# Nanobody variants against actin-depolymerizing factor 3

The target is actin-depolymerizing factor 3 from a flowering plant: MANAASGMAVHDDCKLKFMELKTKRTHRFIIYKIEELQKQVIVEKIGEPGQTHEDLAASLPADECRYAIFDFDFVSSEGVPRSRIFFVAWSPDTARVRSKMIYASSKDRFKRELDGIQVELQATDPTEMDLDVFKSRAN

The starting binder is a nanobody: EVQLVESGGGLVQPGRSLTLSCAASGFTIDGNWMGWYRQAPGKQRELVAAIRIATIFYADSVKGRFTISRDNAKNSIYLQMNSLRPEDTALYYCAAVIGAIDDKDYWGQGTQVTVSS

Predicted starting complex, target first:
């Protein structure tokens, strides 16, 4: 497991907003962006409680990497309502190679700041963020 | 101590309405799944309706007739049951899933709903 040797700082808002999502349920998702020049991870966007995986996918740029946290609600195959906190590593094939490398190398340190992630999803295009993908990984 | 207390069950004629209530204590319902299950004699317990934040689920058999709602200030959920049918006869349970990480289920004692002419 590689350490996040990139030197990327984690802006205080990243953990604060994650804790609001986890404990207060006021955010459906959080999109995080690495500011390469400032060497930090920041909160870029907050999803409203009524939004869905479709809104999350629509909020991710087609040619740039992001991280996201998503509070996914579903009913299990056994008919029981469940929720899972997903960490999404969005790394589209069209993103710059340097950006993909920075996001990959920074991921583990960043995740350590966000206690309570239950599932990790790697996605390179919107079809990897369809409802069935989330349901499959959540079970 | 987590407690879920149901009320509002009873004997009603087909086509009539009932409202079930569930008062929760020992936790706040705000971000947790809350729901109603039912179990008829000789049948498995089935999920009827559930609510978490802005997400609502209904079983197909009750869609359009039953409405789940939540009042965070009273720490309670409700099930409005309209157009009741004999096949809705069951023991209705309030349930909660507390803590997304643990997925621990809690149950009330149940309130009987009997629909007969």
């Amino acid at each position: 497991m590689a350490n996040a040797a990139s030197g990327m700082a984690v802006h205080d808002d990243c953990k604060l907003k994650f804790m609001e999502l986890k404990t207060k349920r006021t955010h459906r998702f959080i999109i995080y962006k690495i500011e390469e020049l400032q060497k930090q991870v920041i909160v870029e966007k907050i999803g409203e409680p009524g939004q869905t995986h479709e809104d999350l996918a629509a909020s991710l740029p087609a040619d740039e990497c992001r991280y996201a946290i998503f509070d996914f609600d579903f009913v299990s195959s056994e008919g029981v309502p469940r929720s899972r906190i997903f960490f999404v590593a969005w790394s589209p094939d069209t993103a710059r190679v340097r950006s993909k490398m920075i996001y990959a190398s920074s991921k583990d340190r960043f995740k350590r700041e966000l206690d309570g992630i239950q599932v990790e999803l790697q996605a390179t295009d919107p079809t990897e963020m369809d409802l069935d993908v989330f349901k499959s990984r959540a079970n | 101590e987590v407690q879920l207390v149901e009320s509002g069950g009873g004997l009603v004629q087909p086509g009539r309405s009932l409202t079930l209530s569930c008062a929760a204590s020992g936790f706040t319902i705000d971000g947790n799944w809350m729901g109603w299950y039912r179990q008829a004699p000789g049948k498995q317990r089935e999920l009827v309706a559930a609510i978490r934040i802005a997400t609502i689920f209904y079983a197909d058999s009750v869609k359009g007739r039953f409405t789940i709602s939540r009042d965070n200030a009273k720490n309670s959920i409700y099930l409005q049951m309209n157009s009741l049918r004999p096949e809705d006869t069951a023991l209705y349970y309030c349930a909660a899933v507390i803590g997304a990480i643990d997925d621990k289920d809690y149950w009330g004692q149940g309130t009987q709903v009997t629909v007969s002419s």

The site centers on the target's strand residues D71, D73 to V75 and P81 to R84, flanked by K22 to R28 and loops carrying P49, G116 and Q118. It mixes two aspartates, several arginines and a hydrophobic patch around V75 and P81. Numbering is sequential along each chain and follows no antibody scheme. Every binding verdict here, like every structure, comes from prediction rather than measurement.

## I101V

The binder's I101, in CDR3, only grazes target G116 and Q118. Shortening it to valine leaves predicted binding about the same. V101 still brushes Q118, so the lost carbon probably contributes little. The start remains the running best.

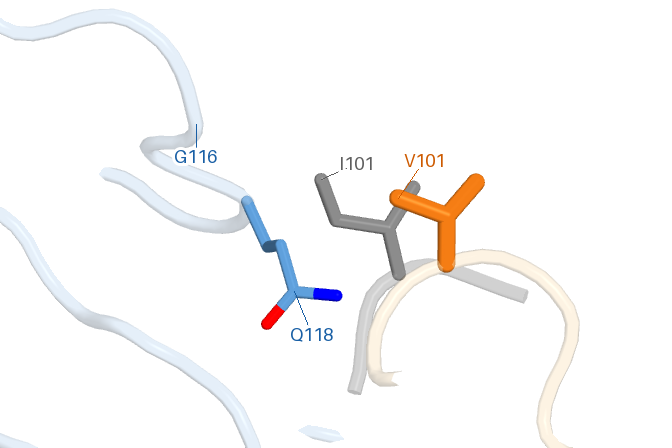
I101V, with the old side chain gray, the new one orange, and target G116 and Q118 blue. Throughout, dashed lines are the polar contacts of just the one model drawn; the text goes by what most predictions agree on, which may be fewer bonds.

## W33V and A54D

In CDR1, W33 lies against target D73, P81 and R82 and hydrogen-bonds to the R82 backbone. In CDR2, A54 skims target R28, P49 and G50. The double mutant is predicted to bind far more weakly and cannot be placed reliably. Losing the large ring is a plausible cause, though the aspartate may contribute.

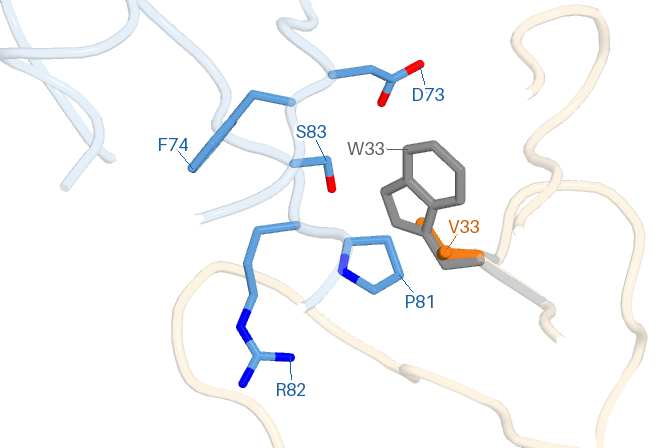
W33V overlaid on the earlier pose, with target D73, P81 and R82.

## R52K and A100I

The binder's R52, in CDR2, forms salt bridges with target D71 and D73 and touches S83 and R25, with the positive charges of R25 and R28 close by. A100 in CDR3 hardly reaches target R25 and Q118. This mutant is a better predicted binder and becomes the running best.

K52 keeps both salt bridges, hydrogen-bonds to S83 and is no longer near R28. I100 rests against the target's helix at K22 and T23, and binder W33 gains a hydrogen bond to S83. Either the added packing or a better-placed charge could explain the gain.

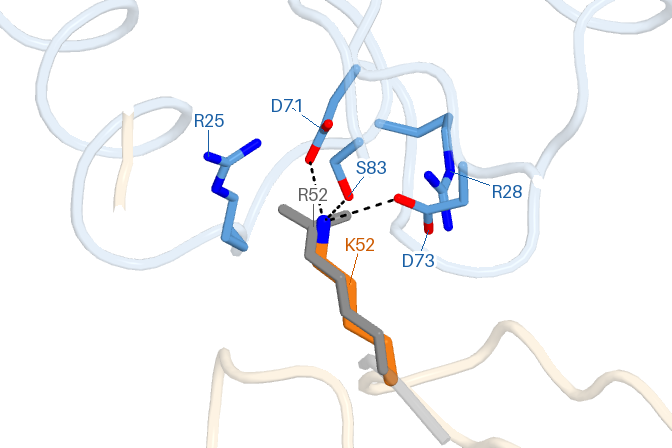
R52K among target R25, R28, D71, D73 and S83.

## W33R

Arginine replaces the binder's W33, which covers target D73, P81 and R82 and hydrogen-bonds to S83 and the R82 backbone. Predicted binding is far worse, with no dependable placement. A flexible cation beside R82 is probably a poor substitute for a flat ring.

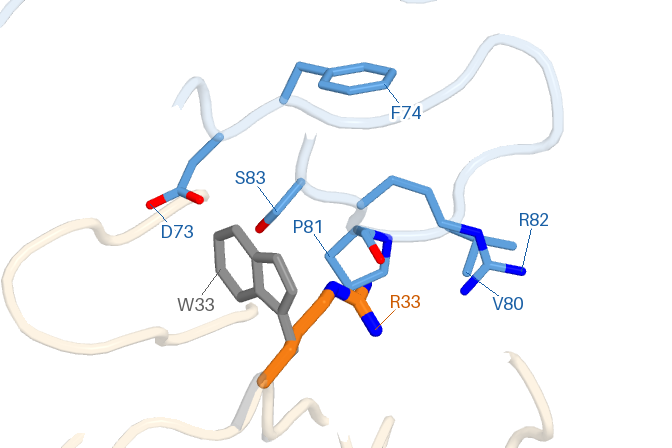
W33R overlaid on the earlier pose, with target D73, P81, R82 and S83.

## W33F

The same tryptophan, with its packing and its hydrogen bonds to target R82 and S83, now becomes phenylalanine. The mutant is predicted to bind more tightly, and F33 is carried forward.

The smaller ring still meets D73, P81 and R82 but makes neither hydrogen bond. Binder K52 loses its packing against D73 and lies near target R28. Aromatic packing seems to matter more here than the hydrogen bonds, although the contacts do not explain why phenylalanine comes out ahead.

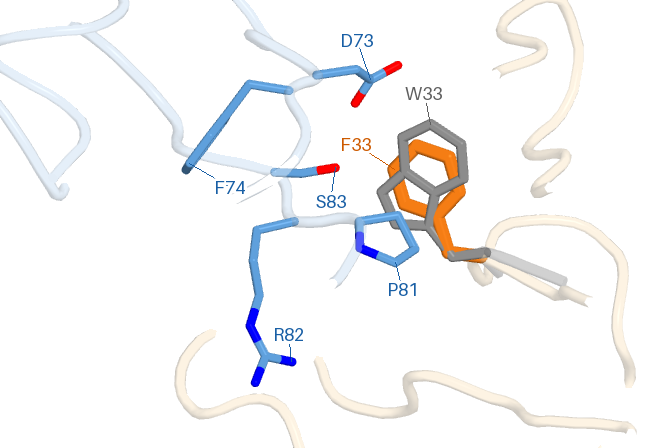
W33F beside target D73, P81, R82 and S83.

## K52R and F57G

The binder's K52 pairs with target D71 and D73 and hydrogen-bonds to S83, while F57 in CDR2 now spans target D73, F74, V75 and P81. Changing both gives a far poorer predicted binder whose position is uncertain. Glycine removes the entire ring from a hydrophobic patch, a likely cost, but this pair alone cannot apportion the loss.

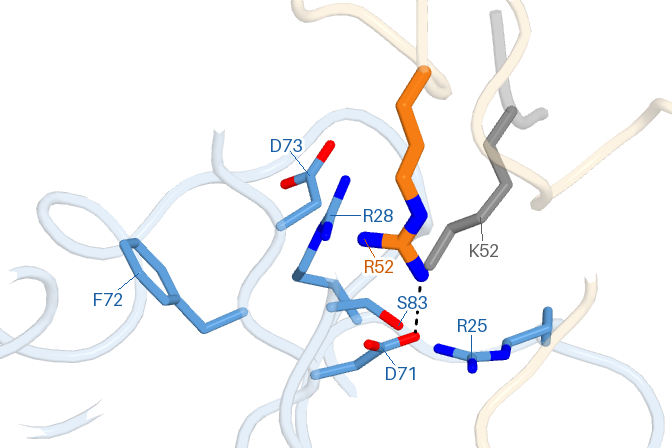
K52R with target R25, R28, D71, D73 and S83.

## F57W and I101Y

Both binder side chains grow: F57, on the target patch around V75, and I101, against target G116. The mutant is predicted to bind much worse, and no trustworthy complex emerges. Either larger ring might crowd the interface.

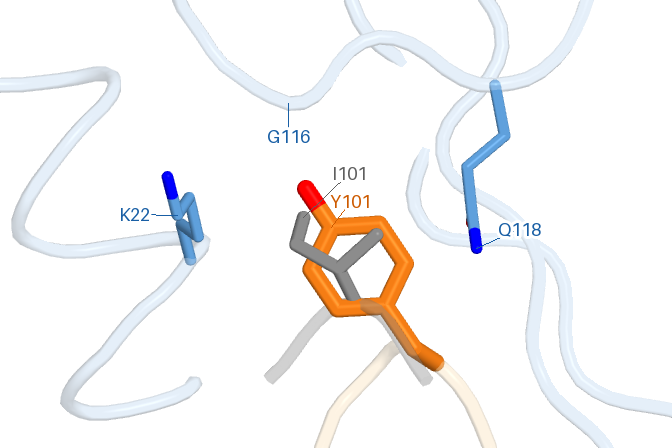
I101Y near target K22, G116 and Q118.

## K52R

Here the only change is at binder K52, the partner of target D71, D73 and S83. With arginine, the nanobody is predicted to bind more weakly. The salt bridges survive, but the S83 hydrogen bond goes and the side chain presses against target R25. Lysine's compact charged tip probably fits better among the target's arginines. The loss is milder than with F57G added, which implicates that glycine too.

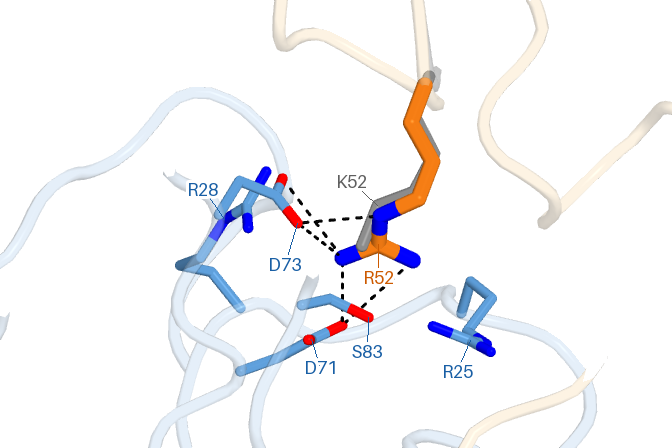
K52R amid target R25, R28, D71, D73 and S83.

## T55K

T55 in CDR2 sits against target D73 and hydrogen-bonds to both D73 and R28. Lysine makes this a much poorer predicted binder, without a reliable binding mode. A hydroxyl can both donate and accept hydrogen bonds, whereas the longer, charged lysine only donates and may repel R28.

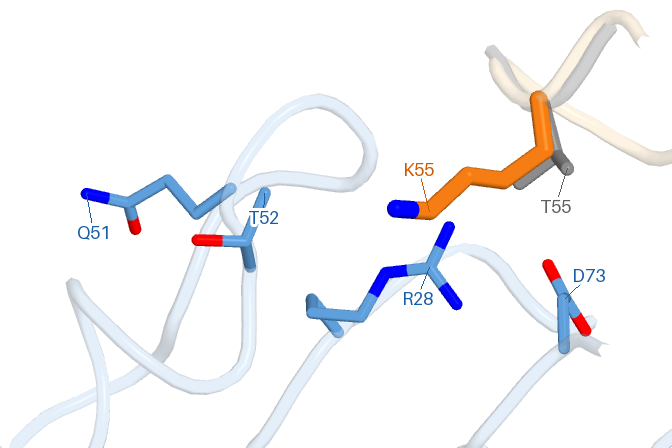
T55K overlaid on the earlier pose, with target R28 and D73.

## F57V

Valine replaces the binder's F57 ring, which contacts target D73, F74, V75 and P81. The mutant is predicted to bind far more weakly. V57 reaches only V75, and the binder's framework L47 loses its own contact with that residue. New packing of binder K52 against D73 and binder D103 against R82 does not compensate. The patch apparently needs a broader hydrophobic face than valine offers.

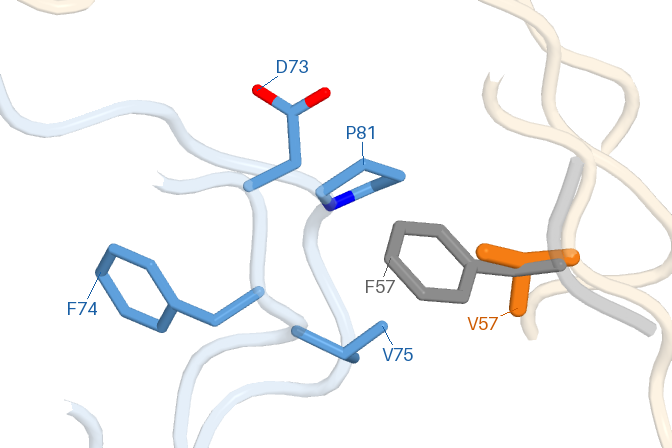
F57V against target D73, F74, V75 and P81.

## F33Y and K52D

Binder F33, against target D73, P81 and R82, gains a hydroxyl, while binder K52, paired with D71 and D73, reverses charge. Predicted binding is far weaker, and the geometry is unresolved. An aspartate facing two others is the likelier problem, but the tyrosine is not tested alone.

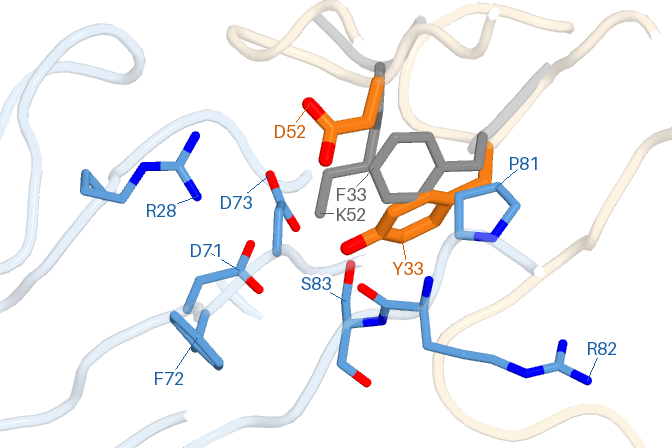
F33Y and K52D overlaid on the earlier pose, with target D71, D73, P81 and R82.

## K52F and F57Y

These changes remove the binder's K52 charge from target D71 and D73 and add a hydroxyl to its F57 ring beside target V75. The result is a far poorer predicted binder with no settled orientation. Lost salt bridges could account for that, leaving the effect of Y57 unknown.

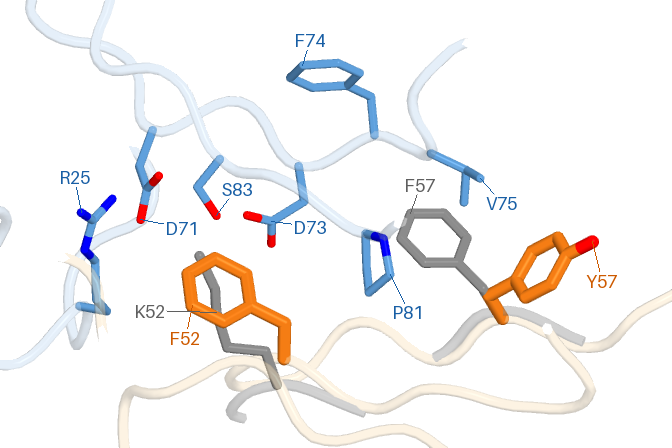
K52F and F57Y overlaid on the earlier pose, with target D71, D73, V75 and P81.

## K52E and I53V

Binder K52 bridges target D71 and D73, and its neighbor I53 leans on target R25 and P49. With glutamate and valine there, the nanobody is predicted to bind far worse and cannot be positioned with confidence. Charge repulsion would fit both this mutant and the one carrying K52D, although trimming I53 may also cost something.

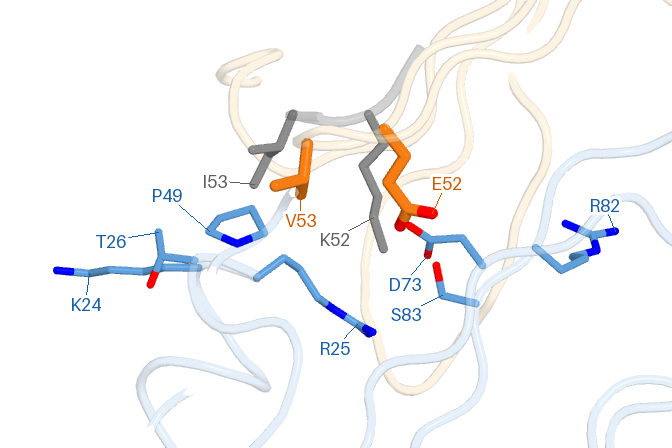
K52E and I53V overlaid on the earlier pose, with target R25, P49 and D73.

## I101D

The binder's I101, resting on target G116, becomes aspartate. This mutant is predicted to bind worse. D101 hydrogen-bonds to target Q118 but gives up the G116 contact, and the new bond may not repay the cost of drawing a carboxylate out of water.

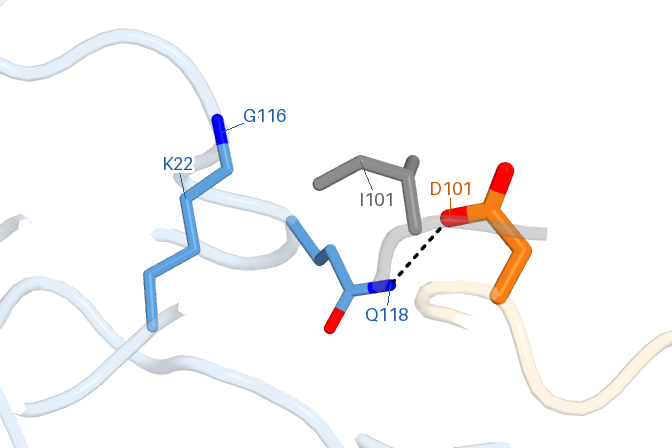
I101D beside target K22, G116 and Q118.

## T55H and D105W

Binder T55 hydrogen-bonds to target R28 and D73, and D105 in CDR3 forms a salt bridge with target R82. Putting rings at both positions yields a much poorer predicted binder, with no credible arrangement on the target. Each change swaps a small polar partner for bulk, so either could be responsible.

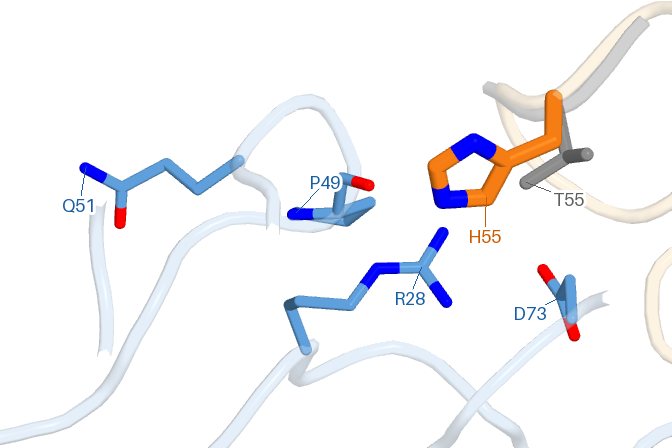
T55H overlaid on the earlier pose, with target R28, P49 and D73.

## T55I

Isoleucine keeps the branching of binder T55 but lacks the hydroxyl that links target R28 and D73. The mutant is predicted to bind much more weakly, and its placement is doubtful. Together with T55K, this suggests a need for a small hydrogen-bonding side chain.

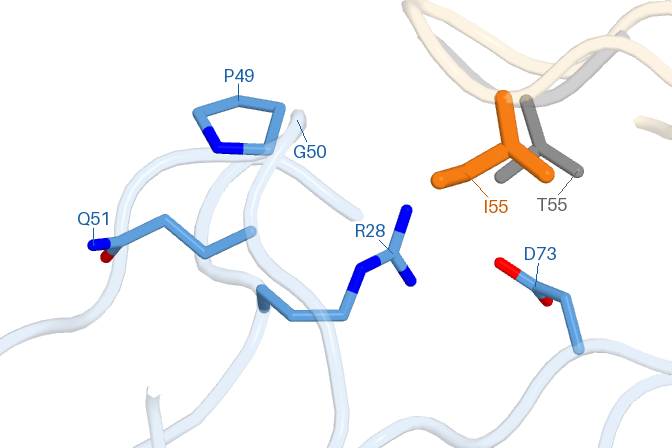
T55I near target R28, P49 and D73.

## D103Q

In CDR3, D103 forms a salt bridge with target R84. The glutamine mutant is predicted to bind better and becomes the running best. Q103 gives up the bridge, lies along target R82 and hydrogen-bonds to the S83 backbone, while binder K52 regains its packing against D73. The longer, neutral amide can donate a hydrogen bond, which may suit this strand better than a charge pair does.

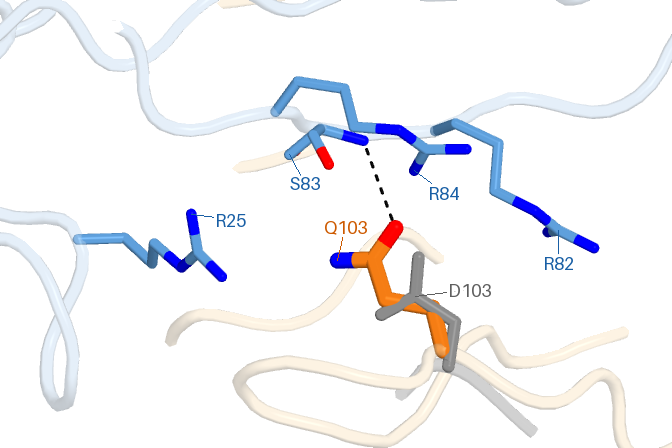
D103Q with target R82, S83 and R84.

## R52K, A100I, W33F and D103Q together

The overall best carries these four changes and is a far better predicted binder than the start, with a confidently modelled interface.

Its sequence is: EVQLVESGGGLVQPGRSLTLSCAASGFTIDGNFMGWYRQAPGKQRELVAAIKIATIFYADSVKGRFTISRDNAKNSIYLQMNSLRPEDTALYYCAAVIGIIDQKDYWGQGTQVTVSS

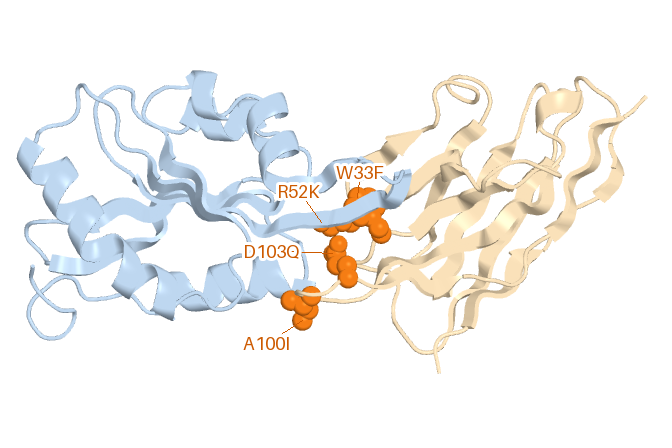
The final complex, with the target pale blue, the binder pale orange and the changed side chains as orange spheres.

## What this target wants from a binder

The predictions favor a binder gathered around target D73. Phenylalanines at binder positions 33 and 57 cover the neighboring strand surface, supported by L47 and A50. Lysine at 52 pairs with target D71 and D73 and reaches S83, while threonine at 55 links D73 to R28.

In CDR3, the favored design sets isoleucines 100 and 101 against the target's helix and G116, with glutamine at 103 meeting the S83 backbone and aspartate at 105 pairing with R82. Positions 100 and 105 are never changed alone, so their roles are less certain.

The predictions argue against arginine at binder position 33, valine at 57, lysine or isoleucine at 55, and aspartate at 101. At 52, even arginine falls short of lysine, and every mutant lacking the positive charge fares far worse, though always alongside a second change.